# Designing a Two-Helix Minibinder Against a DUF2200 Domain

The target is a DUF2200 domain-containing protein from Rhodobacterales, and the binder is a minibinder of 65 residues. Every structure and every binding outcome below is computed; none has been measured in a laboratory.

The site poses a mixed chemical problem. Target helices present many positive charges (K13, K18, K26, K29, R99) among greasy side chains (F11, M14, P21, M22, I95). Beside them, a target loop around I82, C83, G84 and Y85 offers exposed backbone as well as side chains. A binder therefore has to answer charge, cover grease and satisfy polar backbone, often with neighboring residues of one helix.

Target sequence: MAGTKSTRETFAKMSFAKVYPMYLQKVEKKGRTLDELHAVITWLTGYDDDQIQGLINEDATFETVFDHADLNPNASLITGVICGYRVEDIDDPLIQQVRYLDKLVDELAKGRAMGKILR

Starting binder sequence: DEILDEILDMMYDYAQSLLNRIIKLDKELKKTKSPKERKRIERMRESIFKEFEKTLDEYLARLKQ

Predicted structure:
């Protein structure tokens, strides 16, 4: 696989526990719920609520999150721009998987119906 | 409270922009052969990652206020 080792090292250091409250704040200020955020994470990664909390408690990196995830086979249906880049064009699988989650969180915050978010 | 929400939104966007800069530096690193230039890019990336971590810590601190 043609990902750079350097980029993967950066995401390997990035804490899921530190980013999770940013996701929660972003969606809750738009009237979405913790349950909806967890539904998105569960859909993408296969983790249930107890497993999500465990990843937070152990201060798991995003590398750990996605290396152990059961990535949804429909994740590749997630397309469009996030932070100036089209998600479907990202070459490194770990970076793409993190950006999949970022895109789903953005869709939650923008009020998209859950049935359309969960592809 | 609406002012705090705007600040947190700006910090979220800033943190995301820092990650994008790291991704761009990594793409540049893939096409860079010179060991000296590779080292310069790696140092810049590390500096940006430290700023990213500082931004996350500051975000979390403001949430607790």
């Amino acid at each position: 696989m043609a990902g750079t080792k350097s980029t993967r090292e950066t995401f390997a250091k990035m804490s899921f526990a530190k980013v999770y409250p940013m996701y929660l704040q972003k969606v809750e200020k738009k009237g979405r719920t913790l349950d909806e955020l967890h539904a998105v994470i569960t859909w993408l990664t296969g983790y249930d609520d107890d497993q999500i909390q465990g990843l937070i408690n152990e201060d798991a990196t995003f590398e750990t999150v996605f290396d152990h995830a059961d990535l949804n086979p429909n994740a590749s249906l997630i397309t469009g721009v996030i932070c100036g880049y089209r998600v479907e064009d990202i070459d490194d699988p770990l970076i793409q998987q993190v950006r999949y989650l970022d895109k789903l969180v953005d869709e939650l915050a923008k009020g998209r119906a859950m049935g359309k978010i969960l592809r | 409270d609406e002012i705090l929400d705007e600040i947190l939104d700006m910090m979220y966007d800033y943190a995301q922009s820092l990650l994008n800069r790291i991704i761009k530096l990594d793409k540049e690193l893939k096409k860079t052969k010179s060991p000296k230039e590779r080292k310069r890019i790696e140092r810049m990336r590390e500096s940006i990652f430290k700023e990213f971590e500082k931004t996350l810590d500051e975000y979390l601190a403001r949430l607790k206020q």

In the starting model, binder helix 1 runs past the target's loop and R99, while binder helix 2 lies along target residues from T10 to Q25. Each variant below is compared with the current lead, which changes only when a variant ranks higher.

## 1. Q16R

Q16 sits in the binder's helix 1, where it touches the target's C83 and hydrogen-bonds to the target's R99. The mutation replaces this neutral side chain with a longer, positively charged one.

The variant ranks lower than the starting design, which remains the current lead. R16 reaches the target's I82 and C83 and forms a salt bridge with its D106, but it also sits close to the target's R99. Repulsion between these like charges probably outweighs the new salt bridge.

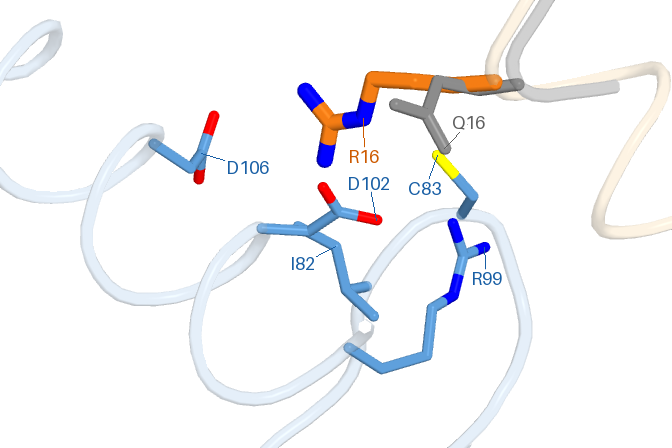
Q16R near target residues I82, C83, R99, D102 and D106, with the old side chain gray, the new one orange and the target blue. These views use one predicted model apiece and draw its polar contacts as dashes; the discussion ignores those that don't recur across predictions.

## 2. R43K

R43 is in the binder's helix 2 and has no steady contact with the target. The mutation exchanges one positively charged side chain for another.

The variant ranks level with the current lead, which is kept. K43 makes no steady target contact either. With charge preserved and no partner in reach, there is little here to alter predicted binding.

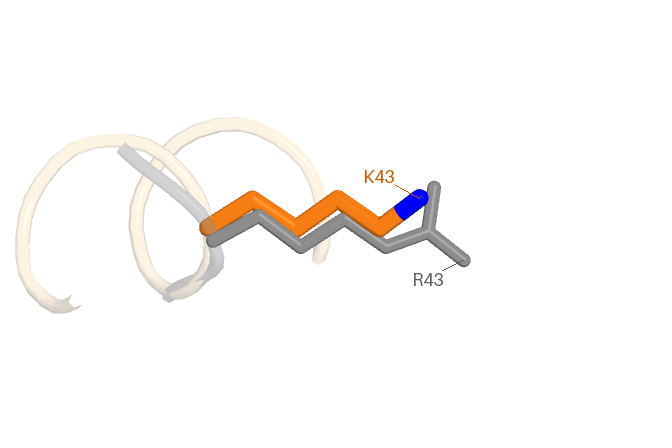
R43K, with no target residue close enough to be drawn.

## 3. D57E and L60F

Both mutations fall in the binder's helix 2. D57 forms a salt bridge with the target's K18, and L60 lies against the target's K18 and P21. D57E keeps the negative charge on a longer side chain; L60F puts an aromatic ring in place of a leucine.

This pair is expected to hurt binding badly, and the current lead stands. The model does not settle on a reliable placement for the variant, so there are no new contacts to interpret. Nor can the harm be assigned to either mutation alone.

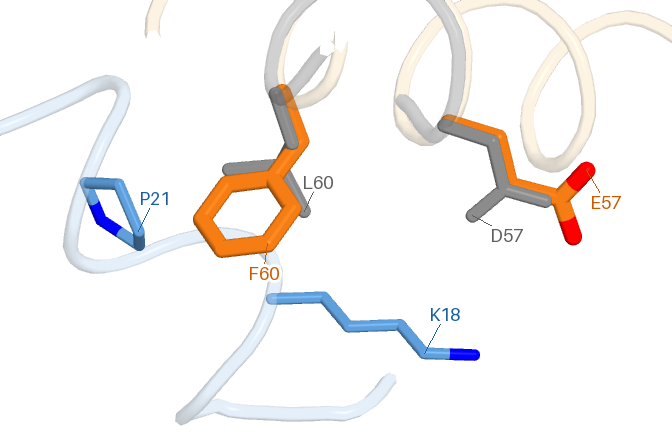
L60F and D57E beside target residues K18 and P21.

## 4. N20E and F52I

N20, in the binder's helix 1, hydrogen-bonds to the backbone of the target's C83 and to R99, and also touches C83 and Y85. F52, in the binder's helix 2, rests on the target's M14. N20E introduces a negative charge, while F52I replaces an aromatic ring with a branched aliphatic chain.

The variant ranks far lower, so neither mutation is carried forward. Its predicted position on the target is unreliable, and the contacts cannot explain the result. Opposite charges at E20 and the target's R99 might have looked attractive on paper, but that does not rescue the pair.

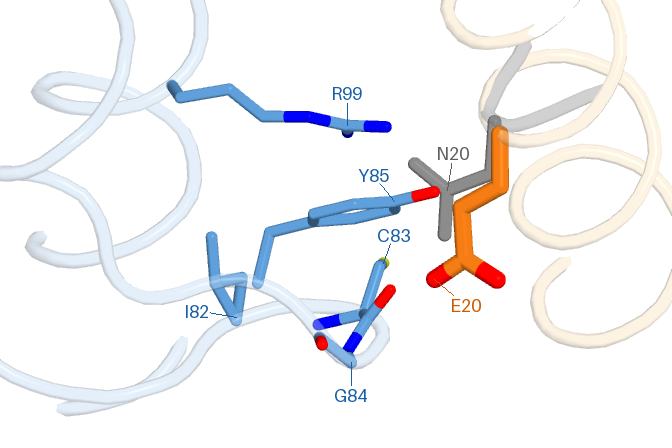
N20E, laid onto the earlier design's pose, near target residues I82, C83, G84, Y85 and R99.

## 5. F52Y

F52 again starts in contact with the target's M14. This time the mutation keeps the aromatic ring and adds a hydroxyl group.

F52Y ranks far higher and becomes the current lead. Y52 still covers the target's M14. Elsewhere, binder N20 gains a hydrogen bond to the backbone of the target's I82, I22 meets T7 and I23 meets F11. In exchange, binder L19 loses M14, while E46 and F49 lose their contacts with K13. Keeping the ring probably preserves the greasy contact, but the listed contacts do not account for so large a gain.

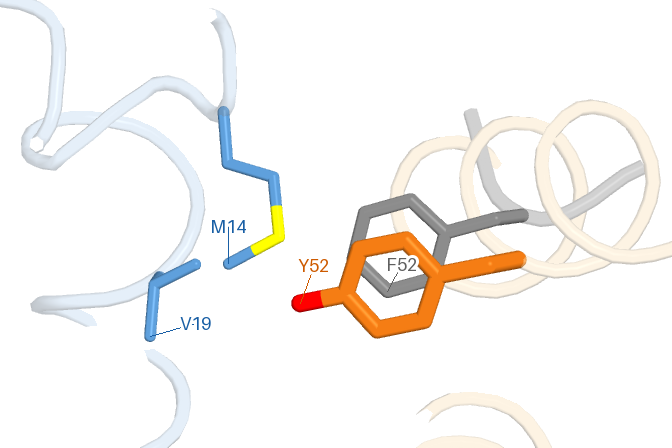
F52Y near target residues M14 and V19.

## 6. K24R and L56V

K24, in the binder's helix 1, lies against the target's Y85. L56, in the binder's helix 2, covers the target's M22. K24R retains the positive charge, and L56V shortens a greasy side chain.

Together they are expected to help, and both join the current lead. R24 keeps its contact with the target's Y85 and adds a hydrogen bond to the backbone of G84. V56 touches the target's K18 as well as M22. The extra hydrogen bond is a plausible contributor, though the two mutations are never tested apart.

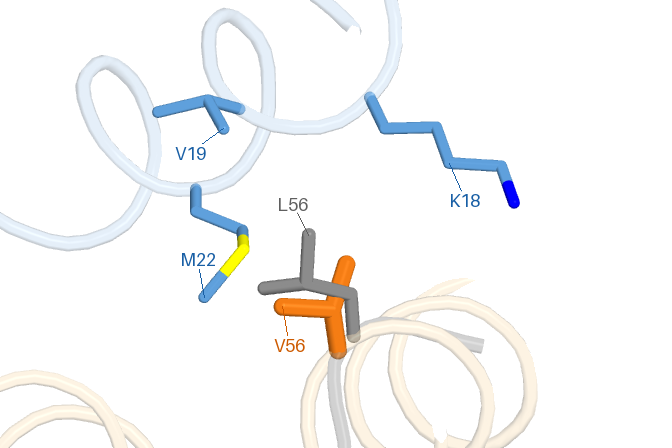
L56V near target residues K18, V19 and M22.

## 7. E42K

E42 is in the binder's helix 2, next to the target's T4. The mutation reverses its charge from negative to positive.

Predicted binding is essentially unchanged, and the current lead keeps E42. K42 touches the same threonine. Since T4 carries no charge, the reversal probably matters little to this contact.

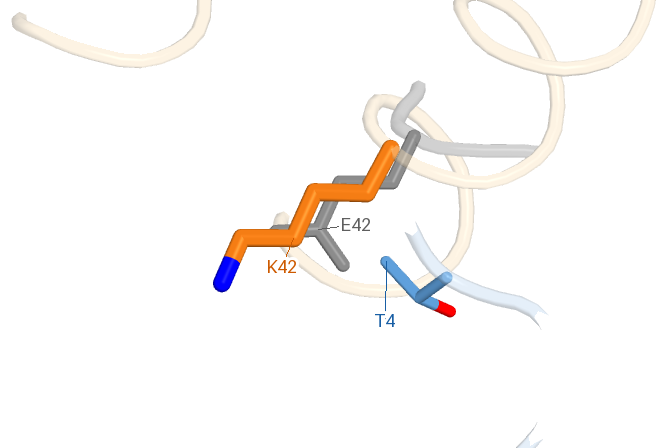
E42K beside target residue T4.

## 8. E53F

E53, in the binder's helix 2, has no steady target contact in the current lead. The mutation swaps a charged side chain for a large, greasy ring.

The variant ranks about equal, so E53 stays. F53 does reach the target's T10 and M14, and binder Y12 gains Y23. Binder F49 picks up the target's T7 and F11 but gives up M14, and R45 loses S6. The new greasy contacts may simply be offset by the rearrangement around them.

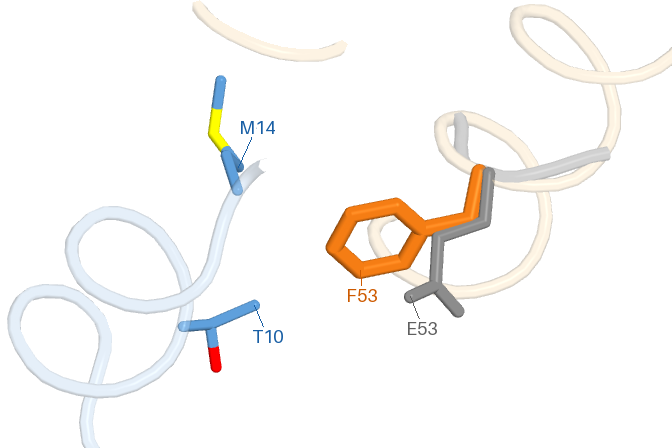
E53F near target residues T10 and M14.

## 9. E46A

E46 lies in the binder's helix 2. Its salt bridge with the target's K13 disappeared when F52Y came in, leaving only a marginal contact with T4. The mutation removes the charge and most of the side chain.

No meaningful change is expected, and the current lead retains E46. A46 has no steady contact with the target. There was little left at this position to lose, which fits the neutral result.

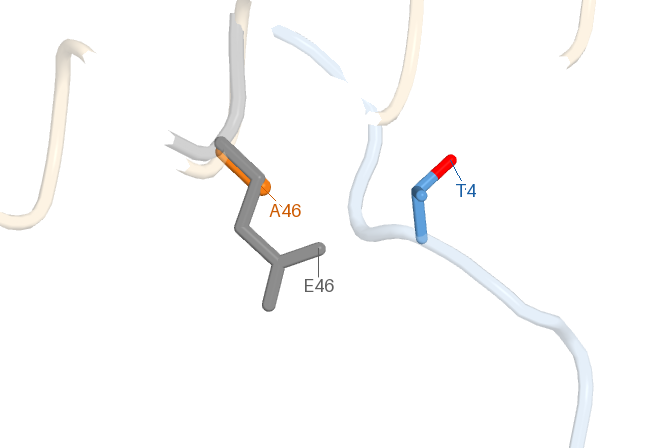
E46A near target residue T4.

## 10. Y12F, D26E, Y59Q and L63I

In the binder's helix 1, Y12 touches the target's M22 and K26, and D26 both touches and hydrogen-bonds to T7. In its helix 2, Y59 covers the target's M22 and Q25, and L63 also meets Q25. The mutations remove a hydroxyl, lengthen an acid, replace an aromatic ring with an amide and reshape an aliphatic side chain.

The combination ranks far lower and is set aside. No dependable bound arrangement is predicted, so the new contacts are unknown. With four changes made at once, the result does not show which of them the interface fails to tolerate.

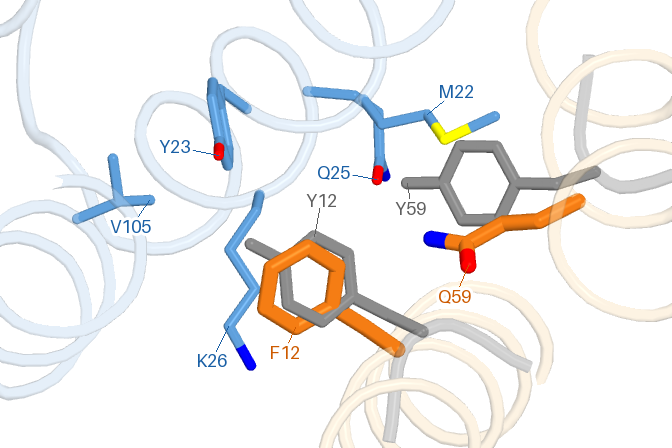
Y12F and Y59Q near target residues M22, Y23, Q25, K26 and V105.

## 11. F49H

F49, in the binder's helix 2, sits against the target's T10 and M14. The mutation keeps an aromatic ring but makes it smaller and more polar.

The variant ranks about the same as the current lead, which keeps F49. H49 holds on to the target's T10 but trades M14 for K5. Binder Y12 gains Y23, and binder R45 loses its hydrogen bond to the backbone of K5. The retained ring may explain part of the tolerance, with the other changes roughly balancing.

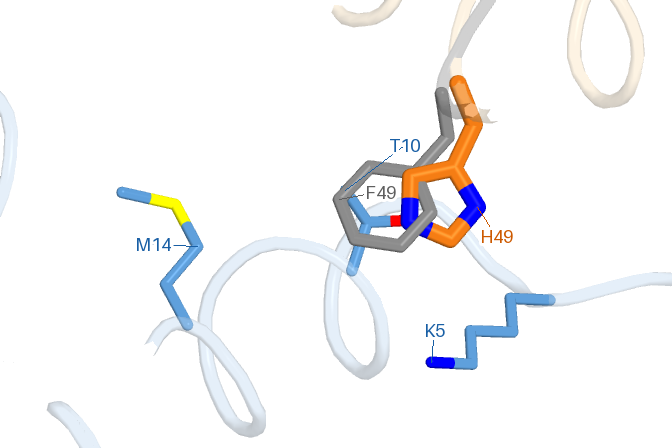
F49H near target residues K5, T10 and M14.

## 12. K27D

K27, in the binder's helix 1, touches the target's Y85, hydrogen-bonds to the backbone of D89 and forms a salt bridge with D91. The mutation reverses its charge.

Despite that network, the variant ranks level, and the current lead keeps K27. D27 instead hydrogen-bonds to the target's Y85. The lost salt bridge would suggest a penalty, yet none is predicted, so the original contacts may contribute little overall.

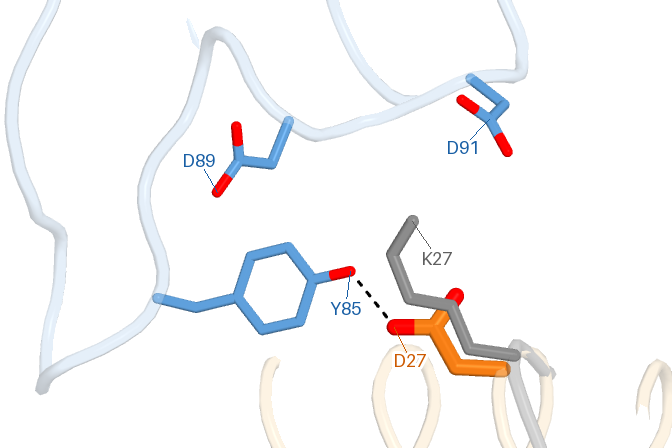
K27D near target residues Y85, D89 and D91.

## 13. D9G, I23N, K27T and L60D

Three mutations are in the binder's helix 1. D9 touches and forms a salt bridge with the target's K29; I23 fills a space among F11, Y85, I95 and R99; K27 has the contacts described above. In helix 2, L60 covers the target's K18 and P21. The replacements are, in order, a glycine, two polar side chains and an acid.

This variant is expected to hurt binding severely, and the current lead remains in place. G9 loses its target contact. N23 keeps the target's Y85 and hydrogen-bonds to R99 but loses F11 and I95. T27 hydrogen-bonds to Y85, while D60 keeps only K18. Binder N20 gains C83, but D5 loses K29 and Q16 loses its backbone hydrogen bond to R99. Putting polar N23 in a greasy setting is one likely cost, though no single mutation is isolated.

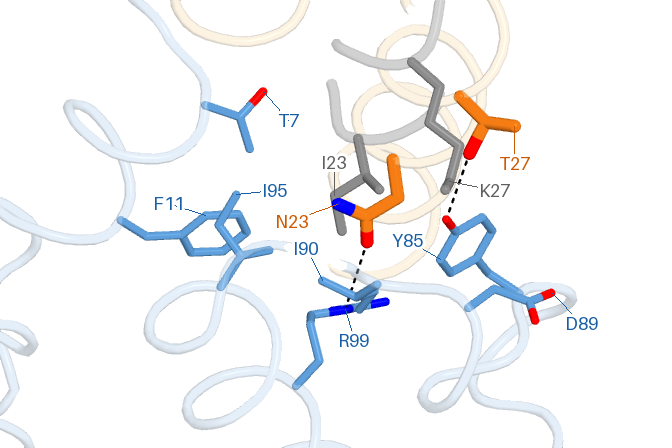
I23N and K27T near target residues T7, F11, Y85, D89, I90, I95 and R99.

## 14. Y12I, Q16R, L19F and L60M

In the binder's helix 1, Y12 meets the target's M22 and K26, Q16 hydrogen-bonds to R99 through both its backbone and its side chain, and L19 touches F11, M14 and R99. L60, in helix 2, covers the target's K18 and P21. The mutations trade a ring for an aliphatic chain, add a positive charge, add a ring and substitute one greasy side chain for another.

The variant ranks far lower, and none of its mutations is adopted. It has no reliable predicted pose to inspect. Q16R is also unfavorable alone in the starting design, so it may contribute here, but the other three changes cannot be judged separately.

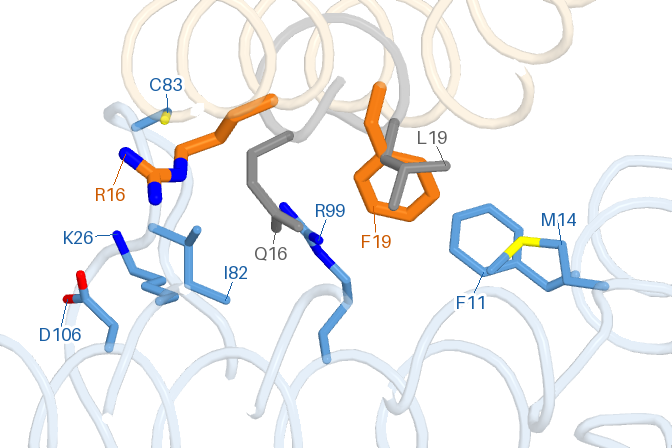
Q16R and L19F, laid onto the earlier design's pose, near target residues F11, M14, K26, I82, C83, R99 and D106.

## 15. Q16G

Q16 still hydrogen-bonds to the target's R99 through backbone and side chain. The mutation removes the side chain altogether.

Q16G ranks lower, and the current lead keeps Q16. G16 retains only the backbone hydrogen bond to the target's R99. Binder N20 gains C83, but D9 loses its packing against K29, I23 loses R99 and Y59 loses Q25. The missing polar side chain is a likely part of the cost.

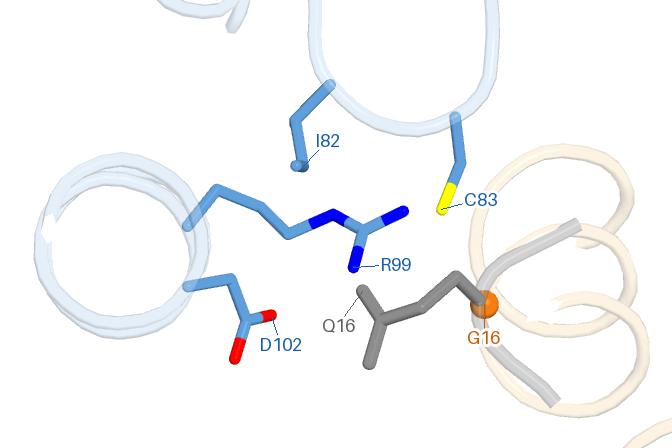
Q16G near target residues I82, C83, R99 and D102.

## 16. L8A and N20H

Both mutations are in the binder's helix 1. L8 rests on the target's Q25. N20 hydrogen-bonds to the backbone of I82 and C83 and to R99, and touches Y85. L8A trims a greasy side chain; N20H brings in a bulkier, aromatic one.

A large loss is predicted, and the current lead is unchanged. A8 has no steady target contact. H20 touches the target's C83, G84 and Y85 but makes none of N20's hydrogen bonds. Binder Y12 gains Y23 and K27 gains a hydrogen bond to Y85, while D9 loses packing on K29, and Q16 and R24 lose backbone-mediated hydrogen bonds to R99 and G84 respectively. Lost polar contacts at position 20 probably matter, but L8A may share the blame.

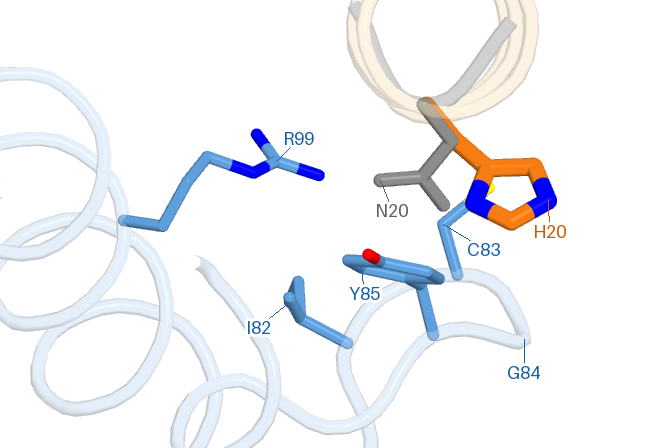
N20H near target residues I82, C83, G84, Y85 and R99.

## 17. Q16E, I22K, Y59R and L60A

In the binder's helix 1, Q16 hydrogen-bonds to the target's R99 and I22 touches T7. In helix 2, Y59 covers the target's M22 and Q25, and L60 covers K18 and P21. The mutations add one negative and two positive charges and cut a leucine back to alanine.

The variant is expected to hurt binding badly, leaving the current lead as it was. Its placement on the target is too uncertain to give new contacts. Adding positive charge to a binder facing many lysines may be unfavorable, but the combination does not test that idea cleanly.

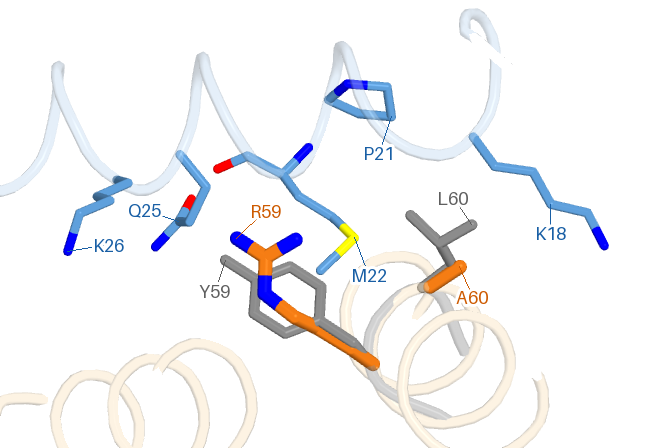
Y59R and L60A, laid onto the earlier design's pose, near target residues K18, P21, M22, Q25 and K26.

## 18. N20S, E42K, R45I and L60N

N20, in the binder's helix 1, has the polar contacts with I82, C83 and R99 described above, and touches Y85. In helix 2, E42 meets the target's T4; R45 hydrogen-bonds to the backbone of K5 and to T7, and touches S6 and T7; L60 covers K18 and P21. The mutations shorten a polar side chain, reverse a charge, replace a charged chain with a greasy one and make a greasy position polar.

The variant ranks higher, and all four mutations enter the current lead. S20 keeps hydrogen bonds to the backbone of the target's I82 and to R99, and touches C83. K42 has no steady contact, I45 only grazes T7, and N60 hydrogen-bonds to the backbone of K18. Binder Y12 gains Y23, Q16 gains D102 and S17 gains C83; I22 loses T7 and K27 loses Y85. The polar contacts kept by S20 and gained by N60 may help, but the four effects are not separated.

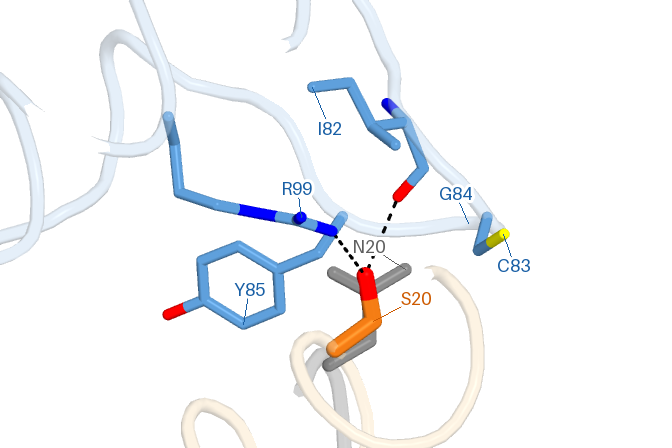
N20S near target residues I82, C83, G84, Y85 and R99.

## The final design

The last variant is the overall best, and it ranks far higher than the starting design. It carries N20S, K24R, E42K, R45I, F52Y, L56V and L60N.

Final binder sequence: DEILDEILDMMYDYAQSLLSRIIRLDKELKKTKSPKERKRIKRMIESIFKEYEKTVDEYNARLKQ

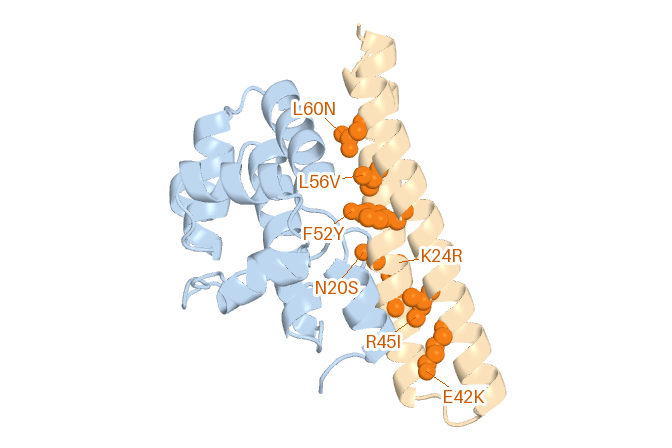
The whole final complex, with the target pale blue, the binder pale orange and the side chains that differ from the start shown as orange spheres.

## What this target wants from a binder

The predictions favor a binder helix 1 that answers charge at one end and combines polar and greasy contacts farther along. In the final model, acidic D9 and D13 face the target's K26 and K29. Q16 and S20 supply polar contacts around R99 and the loop, while L19 and I23 cover greasy neighbors such as F11. R24 reaches the loop backbone at G84, and D26 serves T4 and T7.

At position 16, a neutral polar side chain is the best supported choice: both arginine and glycine rank lower when tested alone. At position 20, small and polar looks suitable, since serine appears in a winning combination; glutamate and histidine appear in poor ones, each with a partner mutation. Keeping I23 greasy is sensible but less certain, because I23N was tested only in a group.

Along binder helix 2, the clearest lesson is Y52: adding a hydroxyl while keeping the ring is strongly favored. V56 offers a modest greasy surface to the target's M22, D57 pairs with K18, and Y59 covers M22 and Q25. Position 60 can be polar, as N60 shows, but the other replacements there all came in losing groups and support no firm rule.

Some positions appear forgiving. Single mutations at binder positions 27, 42, 43, 46, 49 and 53 leave the predicted ranking about level, even when contacts change. The designs to avoid are those that place positive charge beside the target's R99 or strip away the side chain that meets it. It is also wise to be wary of altering several contact residues at once: many such groups fare badly here, and they reveal little about which change is responsible.